# Nanobody substitutions against acylphosphatase

The target is acylphosphatase from Pseudomonadota.

Target sequence: MIARRYRVSGRVQGVSFRAWLQDEARHAGLAGWCRNRLDGSVETVLCGGEGDVAAMAARLQQGPSHAKVEQVEDLGETDLVDGDFEIRPTG

Starting nanobody, numbered sequentially along the chain: QVQLVESGGGLVQSGDSLRLSCTASGRISGAVELGWYRQAPGKRRELVADILITGIIDYADSVKGRFTISRDNTKDTVYLQMNSLKPEDTAVYYCNAAYEGSTPQYWGKGTQVTVSS

Predicted complex (target, then binder):
């Protein structure tokens, strides 16, 4: 079990990115969260098996069909998260 | 502290429209995010729509083109216009307002929307 934090930059707000990510993460059995940031990015924590986290992190580059992901920045390990994959309010 | 009160829910038929309202006890013009979430029985809460302070609006794919979020800062009210309702839209709808600070977000108690086939 690991948890890693990412910042996704580009045209990633207003394109259903968070809803897409929540759906994909839930399907993959990952815990964590995502939220919009005021700088225009989406921040996410992916928590689960190392391979599952790595696979989901790779999918962040694609995003949903209307997104244009320019960068996925790996912000490193963070505290484990139990339970569901949530969309958190902007903070 | 801010209190949020939702209204406008009810029982309707498939294809009908409803307009939900969420009135805040404080100013919504300073909120960094205003949003609607929903939770169907036995399911997890999900985002329906939100408005960022930057003006960006987002929708869940399942409601895009049918629902419209809006706000009236003079009335401190957030709206969700729901058109072409489907049974899958049946849920309790919650209003959310997020602010900067130590208590950054507030939730309403929810309003029930039931769409019969």

All structures and outcomes here are computed predictions, and no binding has been measured.

## The CDR1 and CDR3 loops

Design 1 changes the binder's E to R at position 33, in CDR1. E33 forms a salt bridge with target R18, packs against target P89 and T90, and hydrogen-bonds to T90. Is this a predicted improvement on the starting sequence?

Result: No, it is a large step backward. No reliable binding arrangement emerges, probably because attraction to R18 becomes repulsion.

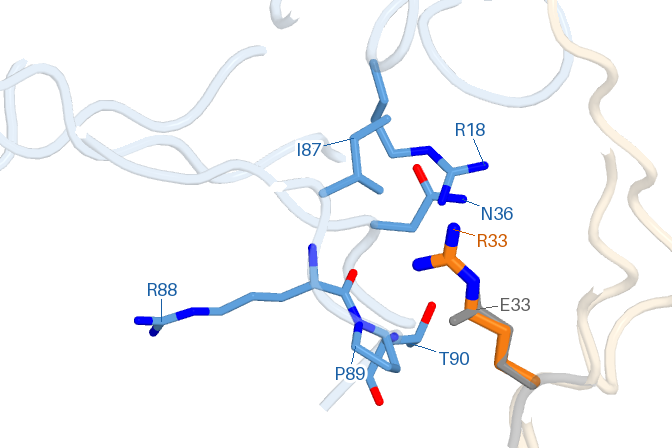
E to R at position 33, overlaid on the earlier pose near target R18, P89 and T90, with the old side chain gray, the new one orange and target residues blue. Here and below, any dashes link polar atoms that lie close in one sampled model; only those that persist from model to model count as bonds in the text.

Design 2 changes E to L at position 100, in CDR3, where the glutamate grazes target L38. Should we expect it to keep, gain or lose binding?

Result: A large gain is predicted, and this becomes the parent sequence for further substitutions. L100 only grazes target T90. Binder D58 gains a hydrogen bond to the target's V15 backbone, while binder E33 stops packing on target P89. Removing a poorly partnered charge may help, though the contacts do not explain so large an effect.

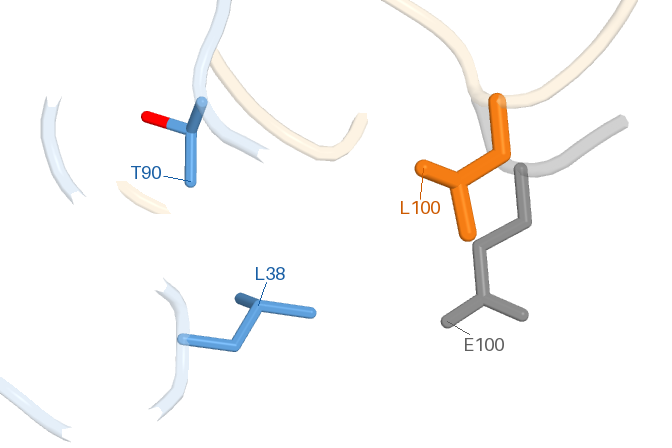
E to L at position 100, with target L38 and T90.

## CDR2 and the target surface facing it

Design 3 changes I to H at position 57, which lightly touches target G14. Is modelled binding tighter or looser than for the parent sequence?

Result: Much looser. The model finds no dependable placement. So faint a contact cannot account for this; isoleucine may instead support the shape of CDR2.

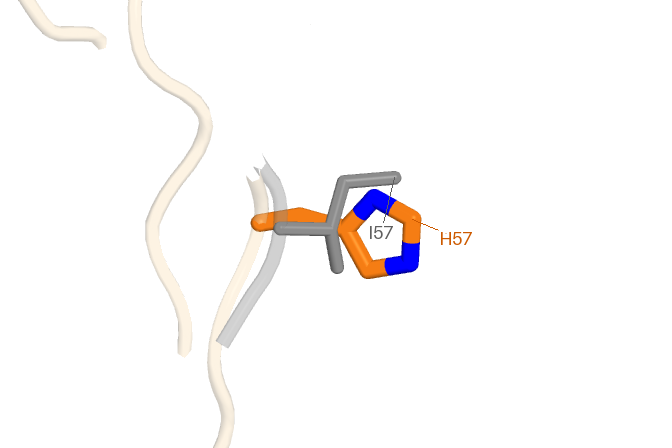
I to H at position 57, with no target residue close enough to draw.

Design 4 changes D to Q at position 50, whose aspartate forms a salt bridge with target R18. Where does it land relative to the parent sequence?

Result: Far below it in predicted binding. Q50 hydrogen-bonds to R18, and binder E33 again packs on target P89. A neutral amide seems a poor replacement for a negative charge beside this arginine.

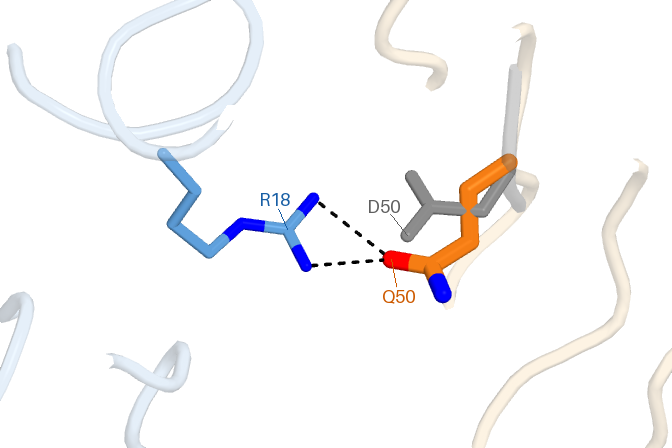
D to Q at position 50, with target R18.

Design 5 changes D to G at position 58. D58 packs on target G14, hydrogen-bonds to the backbone of target V15 and S16, and forms a salt bridge with target R18. Does this improve predicted binding?

Result: No, it is a major setback. The complex is uncertain, plausibly because glycine has no side chain to engage either the backbone or the arginine.

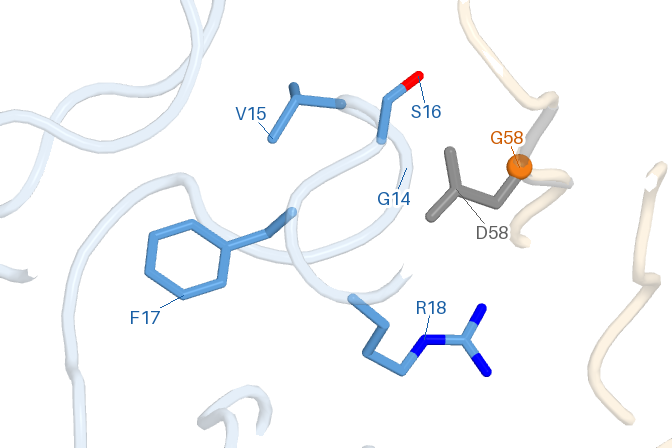
D to G at position 58, overlaid on the earlier pose beside target G14 through R18.

Design 6 changes T to K at position 54, which just brushes target L38. Is binding expected to hold, rise or fall?

Result: It is likely to fall sharply. No convincing pose appears. A long, charged side chain may suit this spot near a leucine poorly, but the contacts leave the cause open.

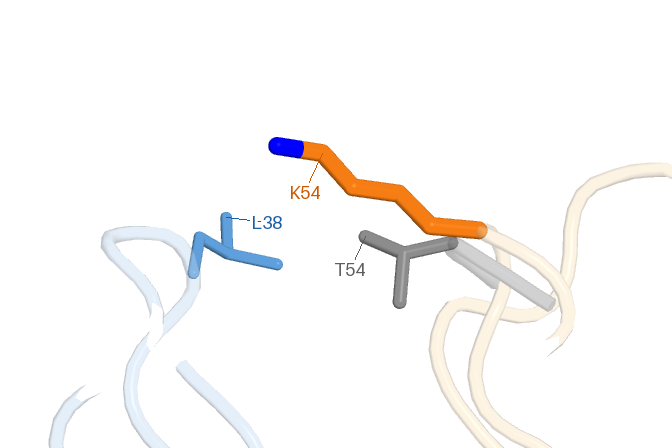
T to K at position 54, with target L38.

Design 7 changes I to T at position 53, also in marginal contact with target L38. Should it bind more tightly or more loosely?

Result: Far more loosely, by prediction. T53 still brushes L38, so the contacts offer no explanation. The larger, nonpolar isoleucine may help organize the loop.

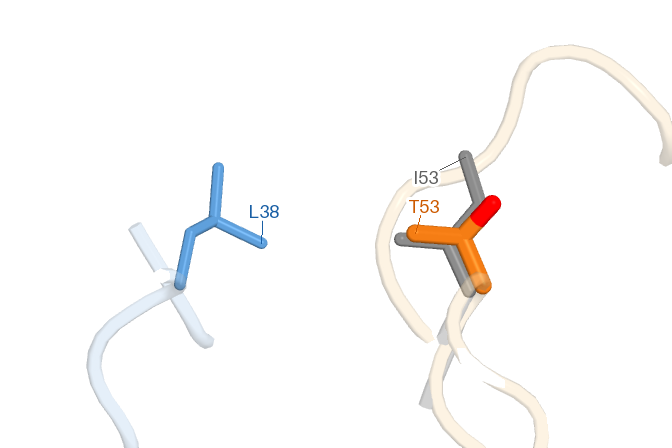
I to T at position 53, with target L38.

Design 8 changes D to T at position 58, where aspartate engages the target's G14 to S16 loop and R18. Where does its predicted binding fall against the parent sequence?

Result: Far below. There is no trustworthy pose. Threonine can hydrogen-bond, but its hydroxyl probably cannot replace a charged carboxylate.

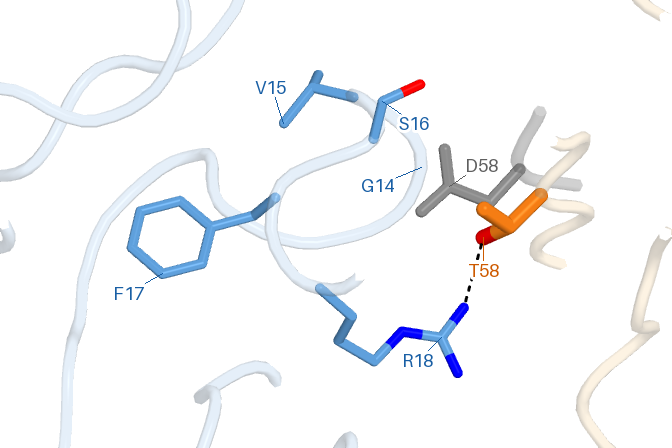
D to T at position 58, with target G14 through R18.

Design 9 changes I to E at position 53, the isoleucine that grazes target L38. Is it an improvement on the parent sequence?

Result: No, predicted binding is much worse. The binder's placement is unresolved. Both polar replacements fare badly, suggesting a need for nonpolar bulk here.

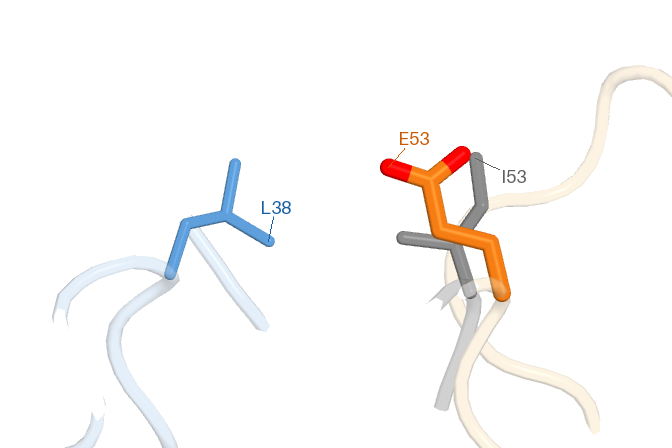
I to E at position 53, overlaid on the earlier pose near target L38.

Design 10 changes Y to G at position 59, whose backbone hydrogen-bonds to target S16. Should binding be kept, gained or lost?

Result: A gain is predicted, and this becomes the parent sequence, retaining L100. The bond to S16 survives, since it needs no side chain. Binder D58 adds a hydrogen bond to the target's G14 backbone, while binder V32 loses its packing on target T90. Glycine's flexibility may let neighboring D58 settle better.

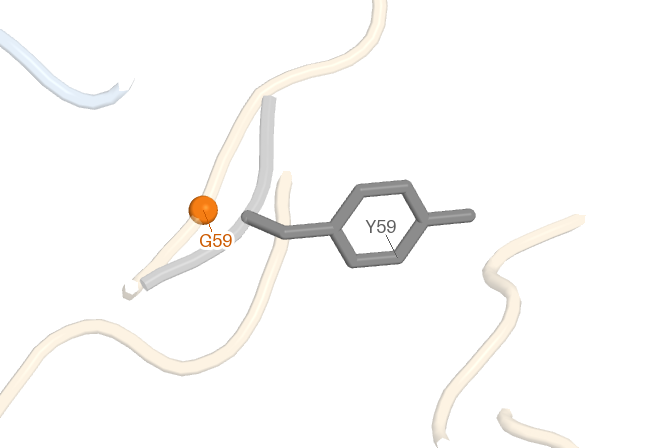
Y to G at position 59, with no target residue close enough to draw.

Design 11 changes D to I at position 58. The aspartate now hydrogen-bonds to the backbone of target G14, V15 and S16 while pairing with target R18. Is modelled binding tighter or looser?

Result: Much looser. No credible pose is found. Isoleucine's hydrocarbon side chain would leave these polar groups without a partner.

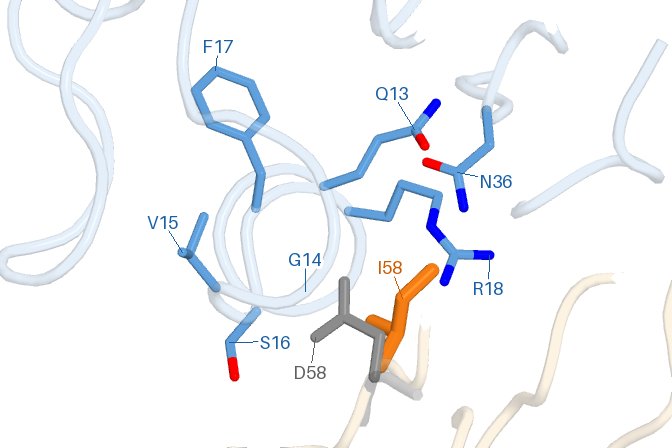
D to I at position 58, overlaid on the earlier pose near target Q13 through R18 and N36.

## Along CDR3 and CDR2

Design 12 changes T to D at position 103, a CDR3 residue with no consistent target contact. Where does it land relative to the parent sequence?

Result: Far below it in predicted binding. D103 makes no lasting contact either, so the contacts do not explain the drop.

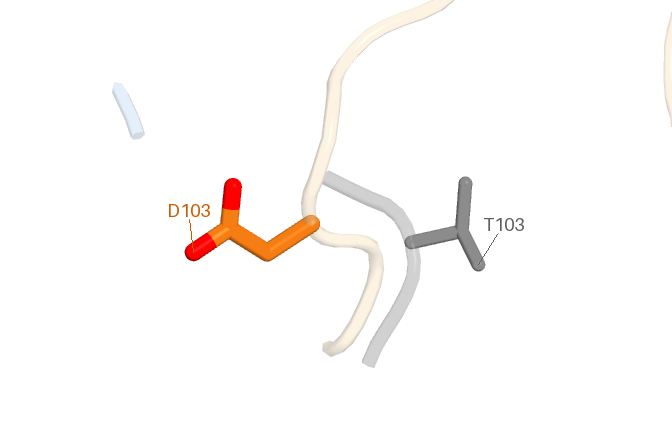
T to D at position 103, with the old binder overlaid on the new pose and no target residue close enough to draw.

Design 13 changes I to P at position 56, in CDR2, where isoleucine packs against target Q13. Is this a predicted improvement?

Result: No, it is a long step backward. The model cannot place the binder reliably. Proline restricts the backbone and may distort the stretch leading to binder D58.

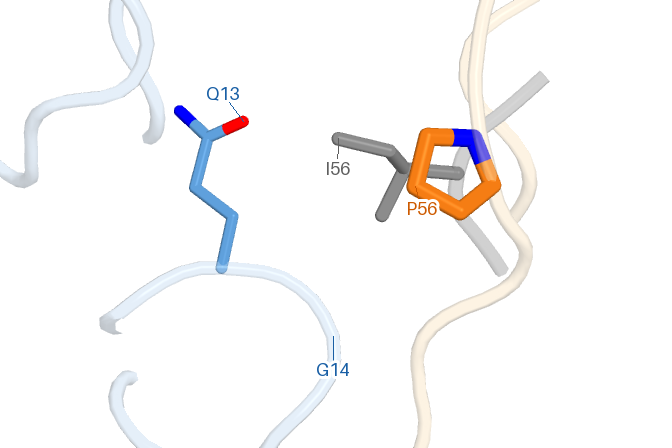
I to P at position 56, overlaid on the earlier pose near target Q13 and G14.

Design 14 changes D to S at position 58, the aspartate bridging the target's G14 to S16 backbone and R18. Is it expected to keep, gain or lose binding?

Result: It is likely to lose a great deal. The pose is uncertain. As with threonine, a neutral hydroxyl appears insufficient.

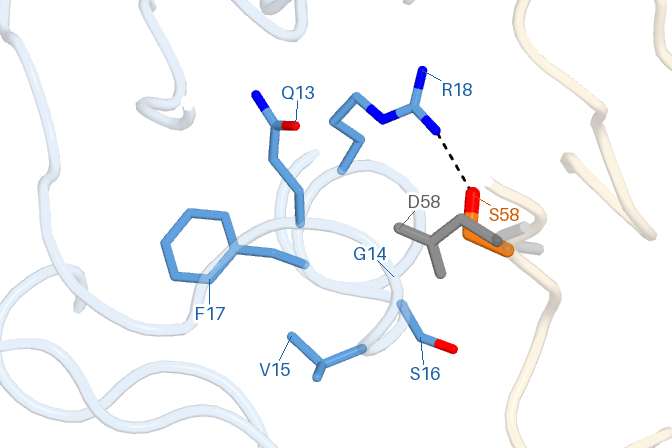
D to S at position 58, with target Q13 through R18.

Design 15 changes I to S at position 57, which skims target G14. Should it bind more tightly or more loosely than the parent sequence?

Result: Far more loosely, the model predicts. S57 skims G14 too, so the contact is uninformative. Together with the histidine result, this suggests a structural role for isoleucine within the binder.

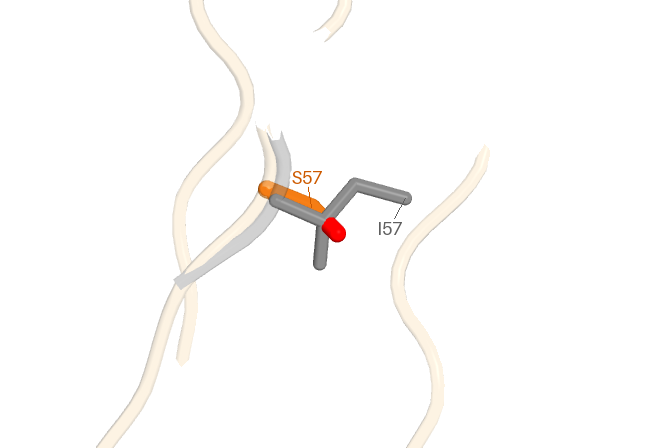
I to S at position 57, with no target residue close enough to draw.

Design 16 changes Q to F at position 105, in CDR3, where glutamine packs on target P89. Where does its predicted binding land?

Result: Above the parent sequence, which it replaces, retaining L100 and G59. F105 packs on target R88 as well as P89, and binder V32 regains contact with target T90. A flat aromatic ring probably suits the proline ring and the arginine's long side chain.

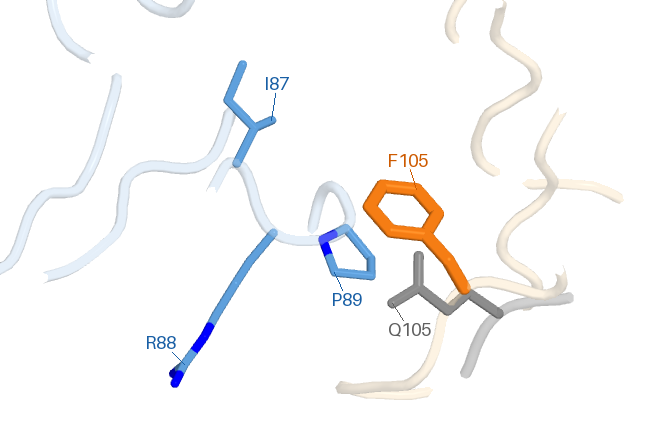
Q to F at position 105, with target I87, R88 and P89.

## Around the target's R18

Design 17 changes D to A at position 58, where aspartate contacts target G14, V15, S16 and R18. Is it an improvement on the parent sequence?

Result: No, predicted binding is far worse. A58 still packs on G14, but the hydrogen bonds and salt bridge are gone. A new hydrogen bond from binder K64 to target H66 does not appear to compensate.

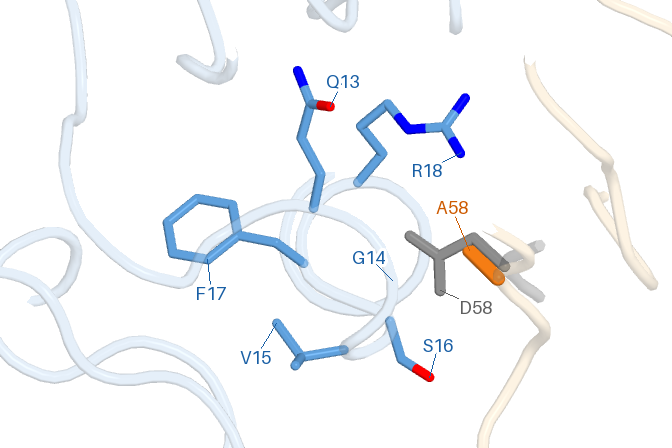
D to A at position 58, with target Q13 through R18.

Design 18 changes E to N at position 33. E33 pairs with target R18 and both packs against and hydrogen-bonds to target T90. Should binding hold, rise or fall?

Result: A steep fall is predicted. No dependable complex emerges. Asparagine is shorter and neutral, so avoiding repulsion seems insufficient: the position probably needs glutamate's charge, and perhaps its reach.

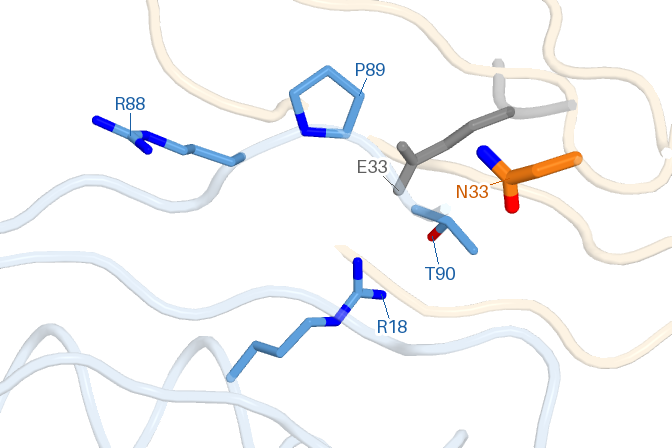
E to N at position 33, with target R18, R88, P89 and T90.

Design 19 changes D to N at position 50, the aspartate paired with target R18. Is modelled binding tighter or looser than for the parent sequence?

Result: Looser. N50 hydrogen-bonds to R18 in place of the salt bridge. Since asparagine nearly matches aspartate in shape, the missing charge is the likely cause, as with glutamine.

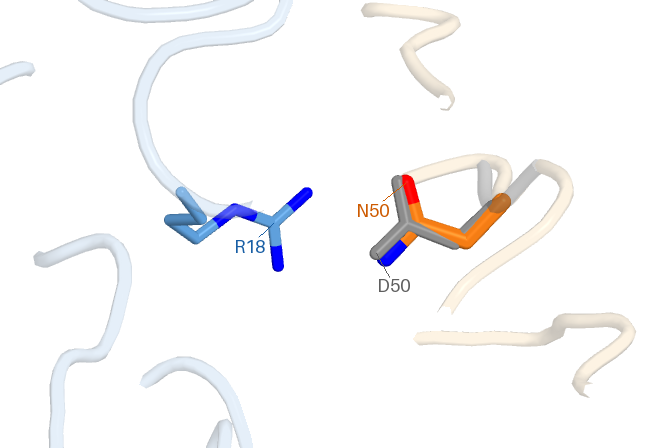
D to N at position 50, with target R18.

## What this target wants from a binder

The best overall is design 16, which combines E to L at position 100, Y to G at position 59 and Q to F at position 105. Its interface is modelled with confidence, and its predicted binding is far better than the starting nanobody's.

Final sequence: QVQLVESGGGLVQSGDSLRLSCTASGRISGAVELGWYRQAPGKRRELVADILITGIIDGADSVKGRFTISRDNTKDTVYLQMNSLKPEDTAVYYCNAAYLGSTPFYWGKGTQVTVSS

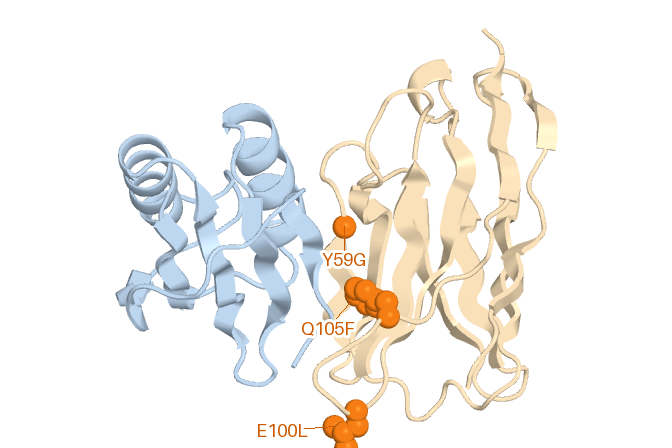
The whole final complex, with the target pale blue, the binder pale orange and side chains that differ from the start as orange spheres.

The predictions favor negative charge around the target's helical R18, supplied by binder E33, D50 and D58. D58 also fits against the backbone of the target's G14 to S16 loop, and E33 reaches target T90. Every replacement tried at these positions weakens predicted binding, even those that keep a hydrogen bond.

The predictions also favor an aromatic ring at binder position 105 against target R88 and P89, leucine over glutamate at 100, and glycine over tyrosine at 59, where the contact comes from the backbone. Binder R44 pairs with target D84 and binder L47 packs on target I87, but neither is tested.

In the binder's CDR2, the predictions favor keeping I53, T54, I56 and I57, although most scarcely touch the target. They argue against polar side chains at 53 and 57, lysine at 54, proline at 56, aspartate at CDR3 position 103 and, above all, removing or reversing the negative charges facing target R18.